Editing a nanobody against phosphopantetheine adenylyltransferase

A glutamate on a helix, close to a short hydrophobic strand, marked the site where a nanobody was modelled against phosphopantetheine adenylyltransferase, an enzyme of coenzyme A biosynthesis.

The target sequence: MKTVITYGTFDMFHIGHLKLLERAKELGDRLIVAVSSDELNKVKGKKVIIPYDQRAKIVESIKFVDMVIPEDNWEQKIKDVKDNNVDIFVMGDDWEGKFDFLKEHCEVVYLSRTKNVSTTQFKNSAESIIKLLEQMVKELE

The starting nanobody: QVQLQESGGGLVQAGGSLRLSCAASGNIIKDYSSGWYRQAPGKEREFVAAIKTNGKTFYADSVKGRFTISRDNAKNTVYLQMNSLKPEDTAVYYCASGVFRYWGQGTQVTVSS

The two are predicted to dock like this:
């Protein structure tokens, strides 16, 4: 059995997330996805719209995702790889090189991401609109 | 808060069998993947078996063909049938579920030669 693991927040799940997970699954027989907990995202200063339980349930429901585990801290990657007998660690290529320390334990692969789709872009656009609306309300007072 | 409680561990002779049970206090076994891990003294915790919500199962190579994971959704319980036990199967066995957020306290399995 060849086990693949990947990590992500998967907030506001979209086709870019789905394509990355599908390509990760194609590298092996079992895909484990570690989903960032709400607590970890607070520590990272990352704004997350959808709570962990819902994000994890959505990811677990995808037919080529075989297991979901929580990501609670930054240091757990070596432990997860060992605990789950992981053969391949996969991330998007915007992380190129950042996880090469794992090469001592498993194969490390970086995959290109789907262009023009990101949760960050949607959240930034929404924040801009919210700020504009807040300013307009303030001017009406 | 969901709690998981393992039972069925104990001392068994090599070649023997045990059945572990993991009862969940919440209704999660139907809706989430569940699994078993084990940890021997002085060793890293290791994956043993998992069962997906659609019934698909996965096993570590070291236990494949000897162990069977199953579940009973009505009883909200996950099982691990362990056959042809070997001394190297001696460990504390933990169950996990609820997107592996919830873990039991573990049950000791000791296999004597």
């Amino acid at each position: 059995m060849k086990t693949v693991i990947t990590y992500g927040t998967f907030d506001m799940f979209h086709i870019g997330h789905l394509k990355l997970l599908e390509r990760a699954k194609e590298l092996g027989d079992r895909l484990i996805v570690a989903v960032s907990s709400d607590e970890l995202n607070k520590v990272k200063g990352k704004k997350v719209i959808i709570p962990y339980d819902q994000r994890a349930k959505i990811v677990e429901s995808i037919k080529f995702v075989d297991m979901v585990i929580p990501e609670d801290n930054w240091e757990q990657k070596i432990k997860d790889v060992k605990d789950n007998n992981v053969d391949i660690f996969v991330m998007g290529d915007d992380w190129e090189g950042k996880f090469d320390f794992l090469k001592e334990h498993c194969e490390v692969v970086y995959l290109s991401r789907t262009k023009n789709v990101s949760t960050t872009q949607f959240k930034n656009s929404a924040e801009s609109i919210i700020k504009l609306l807040e300013q307009m309300v303030k001017e009406l007072e | 808060q969901v709690q998981l409680q393992e039972s069925g561990g104990g001392l068994v002779q090599a070649g023997g069998s045990l059945r572990l049970s993991c009862a969940a206090s919440g209704n999660i076994i139907k809706d989430y993947s569940s699994g078993w891990y084990r940890q021997a003294p002085g060793k890293e915790r290791e994956f043993v078996a998992a069962i997906k919500t659609n019934g698909k199962t996965f096993y570590a190579d070291s236990v494949k063909g000897r162990f069977t994971i199953s579940r009973d959704n009505a009883k909200n319980t996950v099982y691990l049938q362990m056959n042809s036990l070997k001394p190297e199967d001696t460990a504390v066995y933990y169950c996990a579920s609820g997107v592996f957020r919830y873990w039991g306290q573990g049950t000791q399995v000791t296999v004597s030669s």

Residues were numbered sequentially along each chain, without an antibody numbering scheme. In the starting model, the binder's CDR1 met target K57 and E60, CDR2 lay against target R30 and D66, and CDR3 covered target Y52 and the strand from M67 to P70. Framework residues reached the target helix carrying D83 and N84.

A script made each candidate by editing the incumbent, the best design so far. All structures were predicted, and every outcome came from comparing computed interfaces, with nothing measured.

The first candidate carried S33Y in CDR1, and its predicted binding was far weaker. The serine had hydrogen-bonded to target E60 through both side chain and backbone. With tyrosine, the nanobody could not be placed reliably, perhaps because the ring was too large for the space.

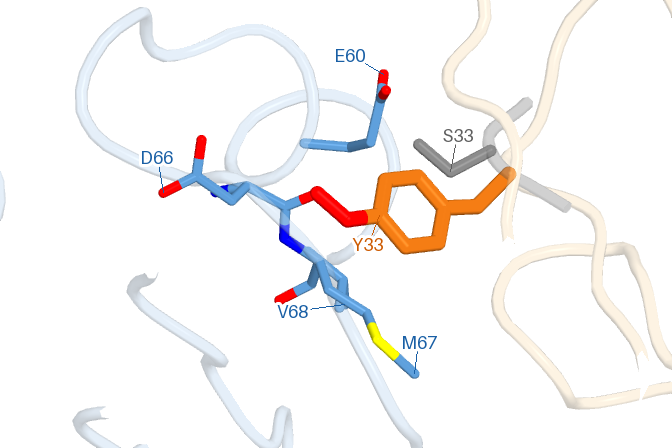
S33Y beside target E60 and D66 to V68, with the old side chain in gray, the new one in orange and target residues in blue. Throughout, dashed lines are the polar contacts of just the one model drawn; the text goes by what most predictions agree on, which may be fewer bonds.

Y59D, in CDR2, left predicted binding essentially unchanged. The tyrosine had only grazed target M1, while the aspartate's backbone hydrogen-bonded to target R30. Neighbouring contacts came and went with no net benefit, and the starting design remained the incumbent.

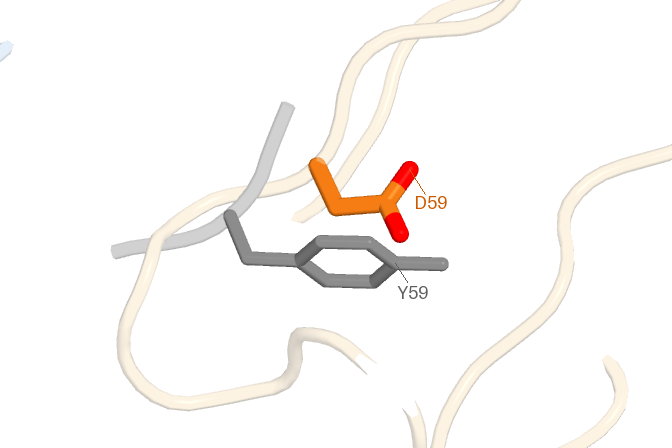
Y59D, with no target residue near enough to be drawn.

With V99F/F100D in CDR3, the modelled interface deteriorated sharply. The valine had rested against target Y52, A56 and V68, and the phenylalanine against M67 and I69. No dependable complex emerged. Added bulk or a charge on that hydrophobic surface could have been responsible.

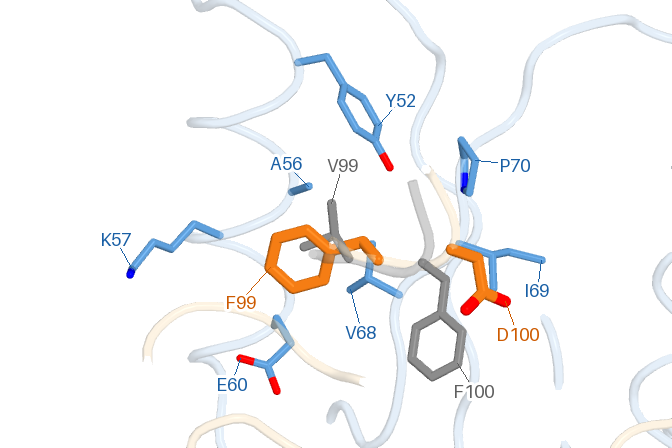
V99F/F100D among target Y52, A56, V68 and I69.

F58M/R101P underperformed by a wide margin in silico. Binder F58 in CDR2 had leaned on target M1, R30 and D66, while R101 in CDR3 had touched target Y52 and P70 and formed a salt bridge with D72. The new binding mode was uncertain, and neither edit could be singled out.

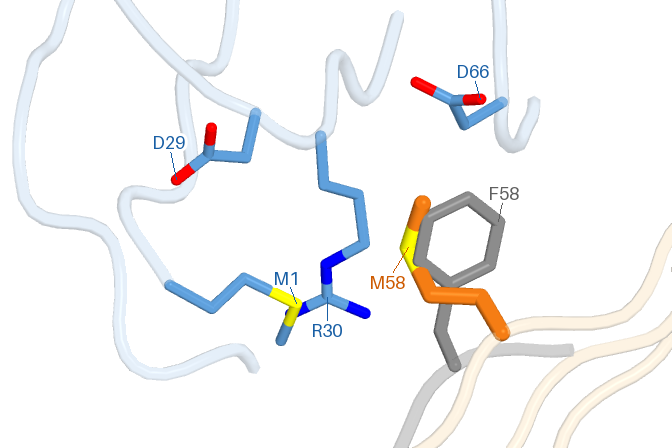
F58M near target M1, R30 and D66.

For Y32K/V99P, predicted affinity was lower. Binder Y32 in CDR1 had only brushed target K57 and E60, whereas V99 had sat between the target's helix and strand. Proline may have distorted CDR3, but there was no trustworthy structure to check, and the lysine could also have contributed.

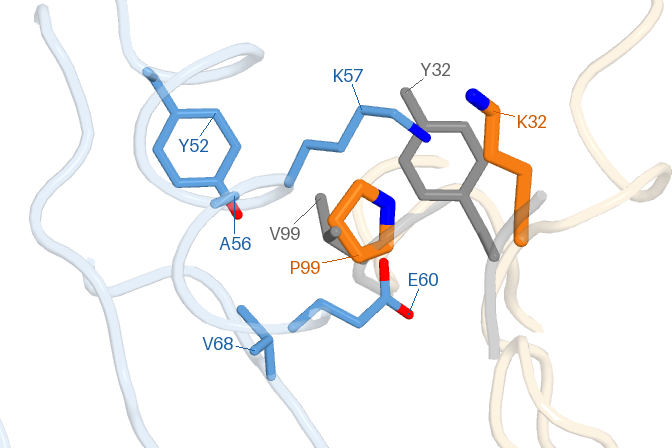
Y32K/V99P with target Y52, K57, E60 and V68.

F100L on its own greatly reduced predicted binding. The phenylalanine had covered target M67 and I69, and with leucine the nanobody found no convincing position. Hydrophobicity alone was apparently insufficient, which suggested that the ring's reach or flat face mattered.

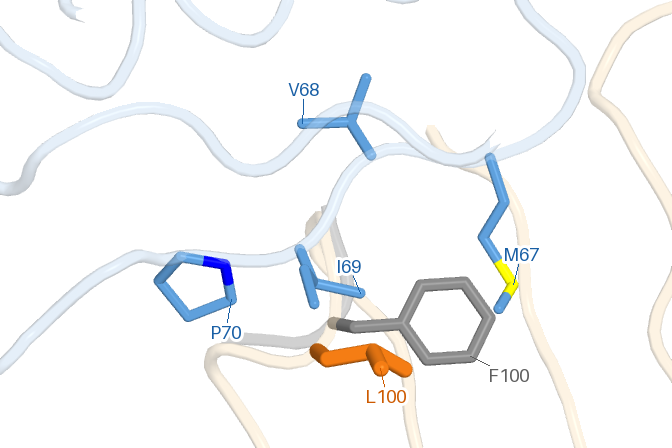
F100L against the target strand from M67 to P70.

The candidate Y32L/R101K had far lower predicted affinity. It replaced the light CDR1 contact with target K57 and E60, along with the arginine that paired with target D72. Its placement was too uncertain for contacts to explain the loss.

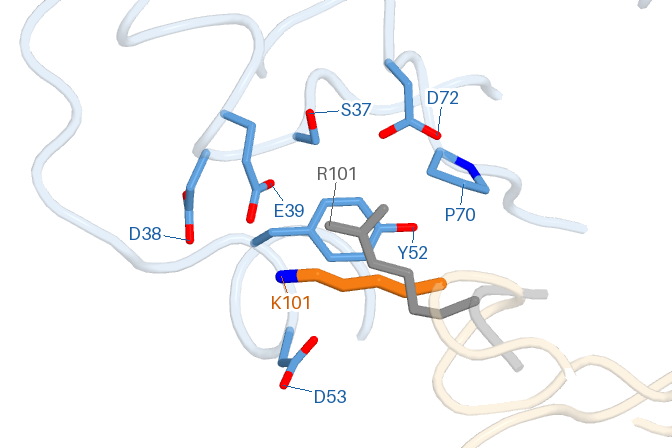
R101K near target Y52, D53, P70 and D72.

S33G/T53S made predicted binding far stronger and became the incumbent. Glycine gave up the hydrogen bonds from binder position 33 to target E60. In CDR2, however, where threonine had made no lasting contact, S53 bonded to target K57 and E60, and binder K52 also engaged E60. The hold on the glutamate seemed to have passed from CDR1 to CDR2, though neither edit could be credited alone.

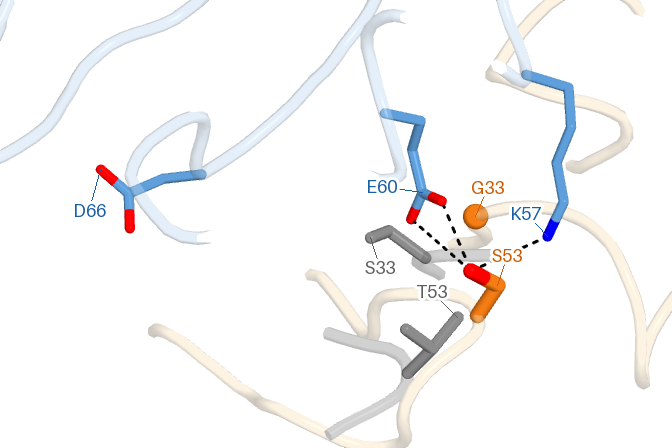
S33G/T53S around target K57, E60 and D66.

On this new background, G33N left predicted affinity about level and was not kept. Where glycine had scarcely reached target E60, asparagine lay against it and hydrogen-bonded to the backbone of target V68. The position apparently had room for a modest side chain but little need of one.

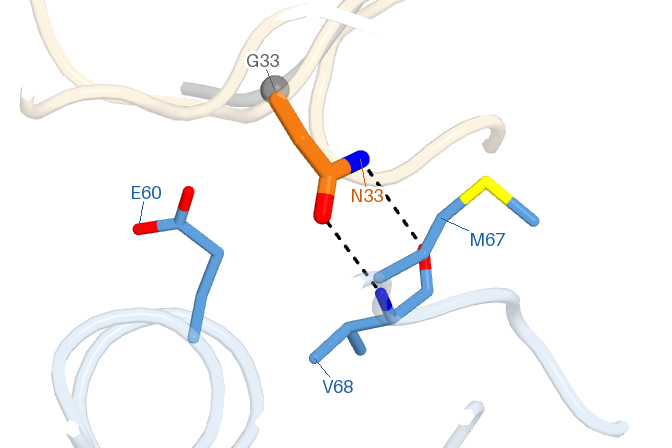
G33N beside target E60, M67 and V68.

After S53P, the modelled interface deteriorated severely. Proline still touched target E60, but it has neither a hydroxyl nor a backbone NH, and the serine's hydrogen bonds to K57 and E60 vanished. Binder K52 also lost its bonds to the target backbone at E60 and I62. This pointed to the CDR2 hydrogen bonds as an anchor.

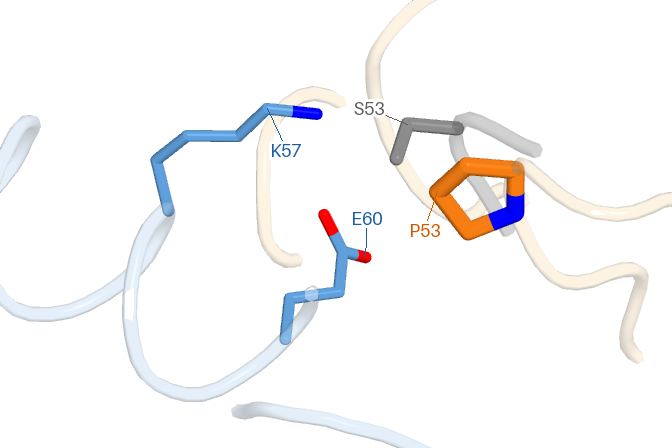
S53P facing target K57 and E60.

R101Y underperformed the incumbent in silico. The arginine by now formed its salt bridge with target D53. Tyrosine kept the contact with target Y52 but exchanged that bridge for a hydrogen bond to target E39. A rigid ring may have suited this spot less than a flexible chain.

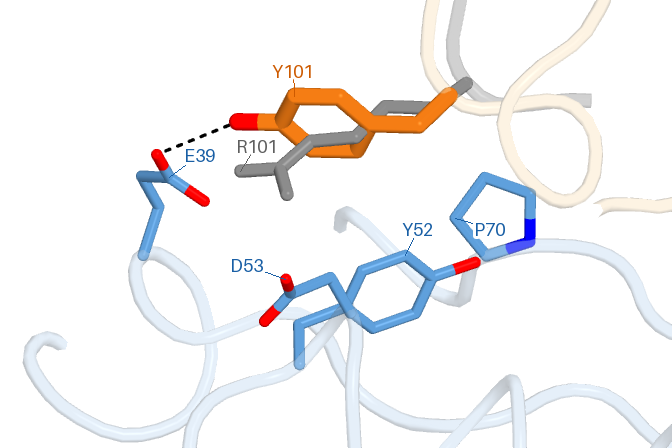
R101Y among target E39, Y52, D53 and P70.

Predicted binding was weaker with F100R. Arginine lay across target M67 and I69 as phenylalanine had, but a charged group was probably a poorer partner for them. Next door, binder R101 left target Y52 and D53 for D72.

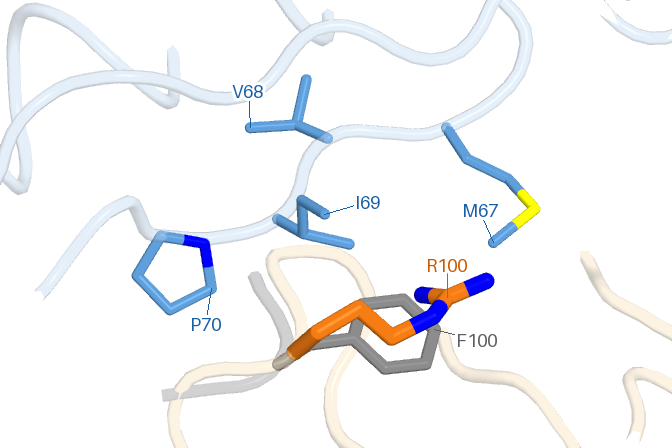
F100R over target M67, V68, I69 and P70.

R101K, this time alone, made no appreciable difference to predicted binding, so arginine stayed. Lysine preserved both the contact with target Y52 and the salt bridge to D53. That cast suspicion on Y32L in the earlier pair, although the background had since changed.

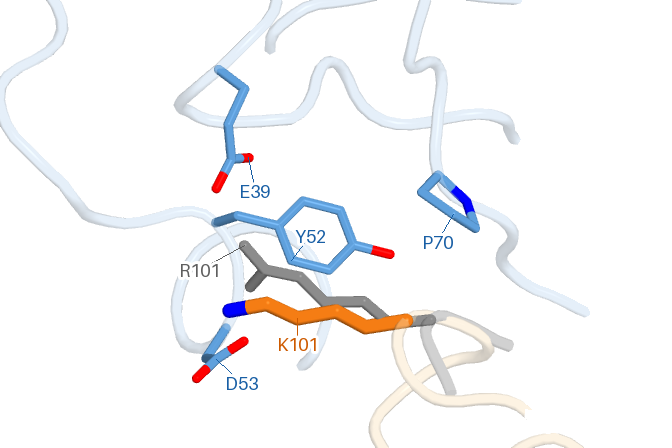
R101K beside target E39, Y52, D53 and P70.

With F58N, predicted affinity was higher, and the edit joined the incumbent. The phenylalanine had rested on target R30, D66 and M67. Asparagine stayed against R30 and hydrogen-bonded to it and to the backbone of D66, plausibly a better match for these polar groups. Binder A50 also met target M67, while the salt bridge from binder K56 to target D66 was lost.

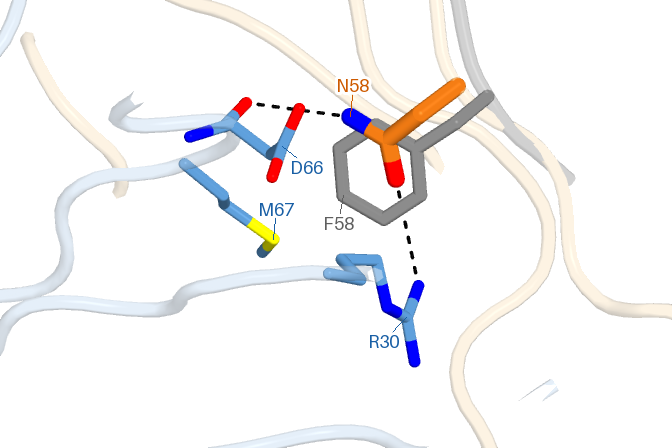
F58N with target R30, D66 and M67.

Y59F performed about as well as the incumbent in silico and was set aside. Both rings only skimmed target M1 and R30, so the hydroxyl seemed to contribute little.

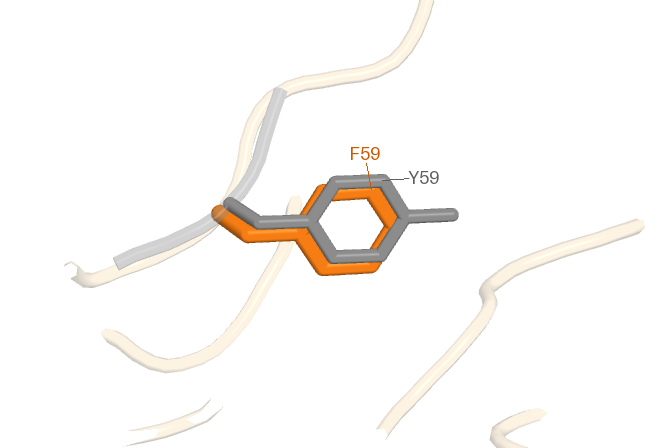
Y59F, with no target residue within drawing distance.

V99N improved the modelled interface and was carried forward. Valine had touched target A56 and V68 and made a backbone hydrogen bond to Y52, whereas asparagine sat against E60 and V68. Elsewhere, binder Y32 settled on target K57, and binder K56 regained its bridge to target D66. An amide may have suited the glutamate's surroundings, but it showed no hydrogen bond of its own, so the contacts only partly explained the gain.

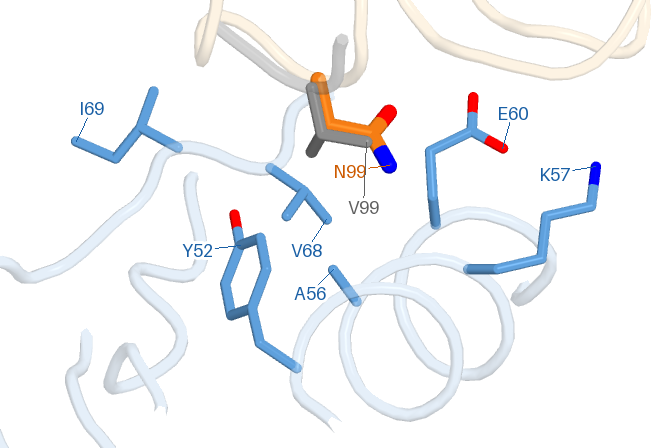
V99N among target Y52, A56, E60 and V68.

Predicted binding was practically unchanged by R101M, which was not adopted. Methionine lost the salt bridge to target D53, kept the contact with Y52 and added one with P70. A long, flexible chain against the target's tyrosine appeared to matter more than charge.

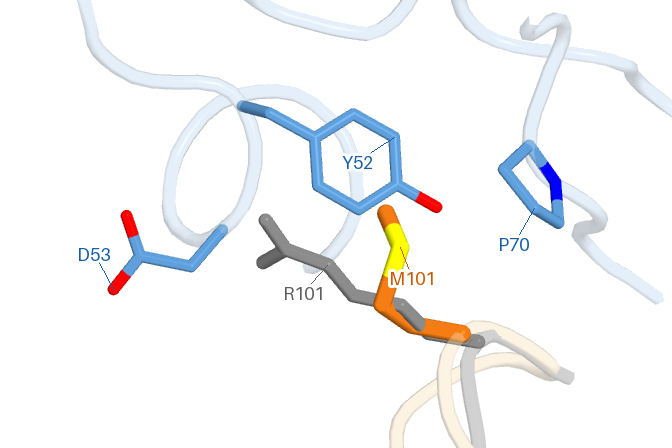
R101M next to target Y52, D53 and P70.

The best design overall carried S33G/T53S/F58N/V99N. Its interface was modelled with confidence, and its predicted binding was far stronger than that of the starting nanobody.

Its sequence: QVQLQESGGGLVQAGGSLRLSCAASGNIIKDYGSGWYRQAPGKEREFVAAIKSNGKTNYADSVKGRFTISRDNAKNTVYLQMNSLKPEDTAVYYCASGNFRYWGQGTQVTVSS

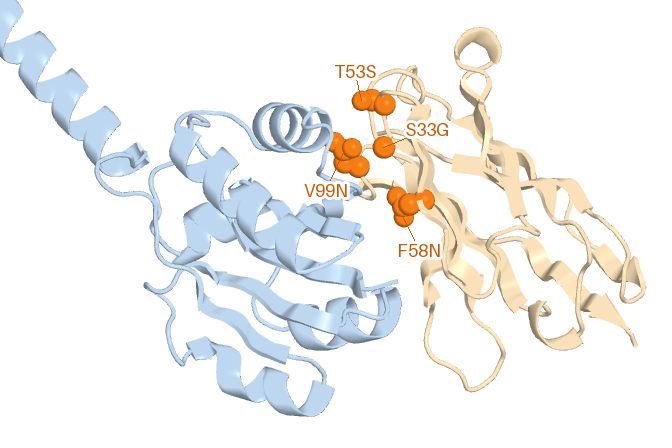
The whole final complex, with the target in pale blue, the binder in pale orange and the side chains changed from the start as orange spheres.

Taken together, the predictions favored a binder that met target E60 with hydrogen bonds from CDR2, through serine at position 53 and the neighbouring K52, alongside glycine or asparagine at 33. They preferred asparagine at binder 58, facing target R30 and D66, and at binder 99, between target E60 and V68. Over target M67 and I69, phenylalanine was the best residue tried at binder 100. Target Y52 accepted arginine, lysine or methionine at binder 101, and binder 59 was tolerant. The framework contacts from binder Y37, R45 and F47 to target D83 and N84 persisted but went untested. The predictions argued against a bulky ring at binder 33, proline at 53, leucine or arginine at 100, and tyrosine at 101.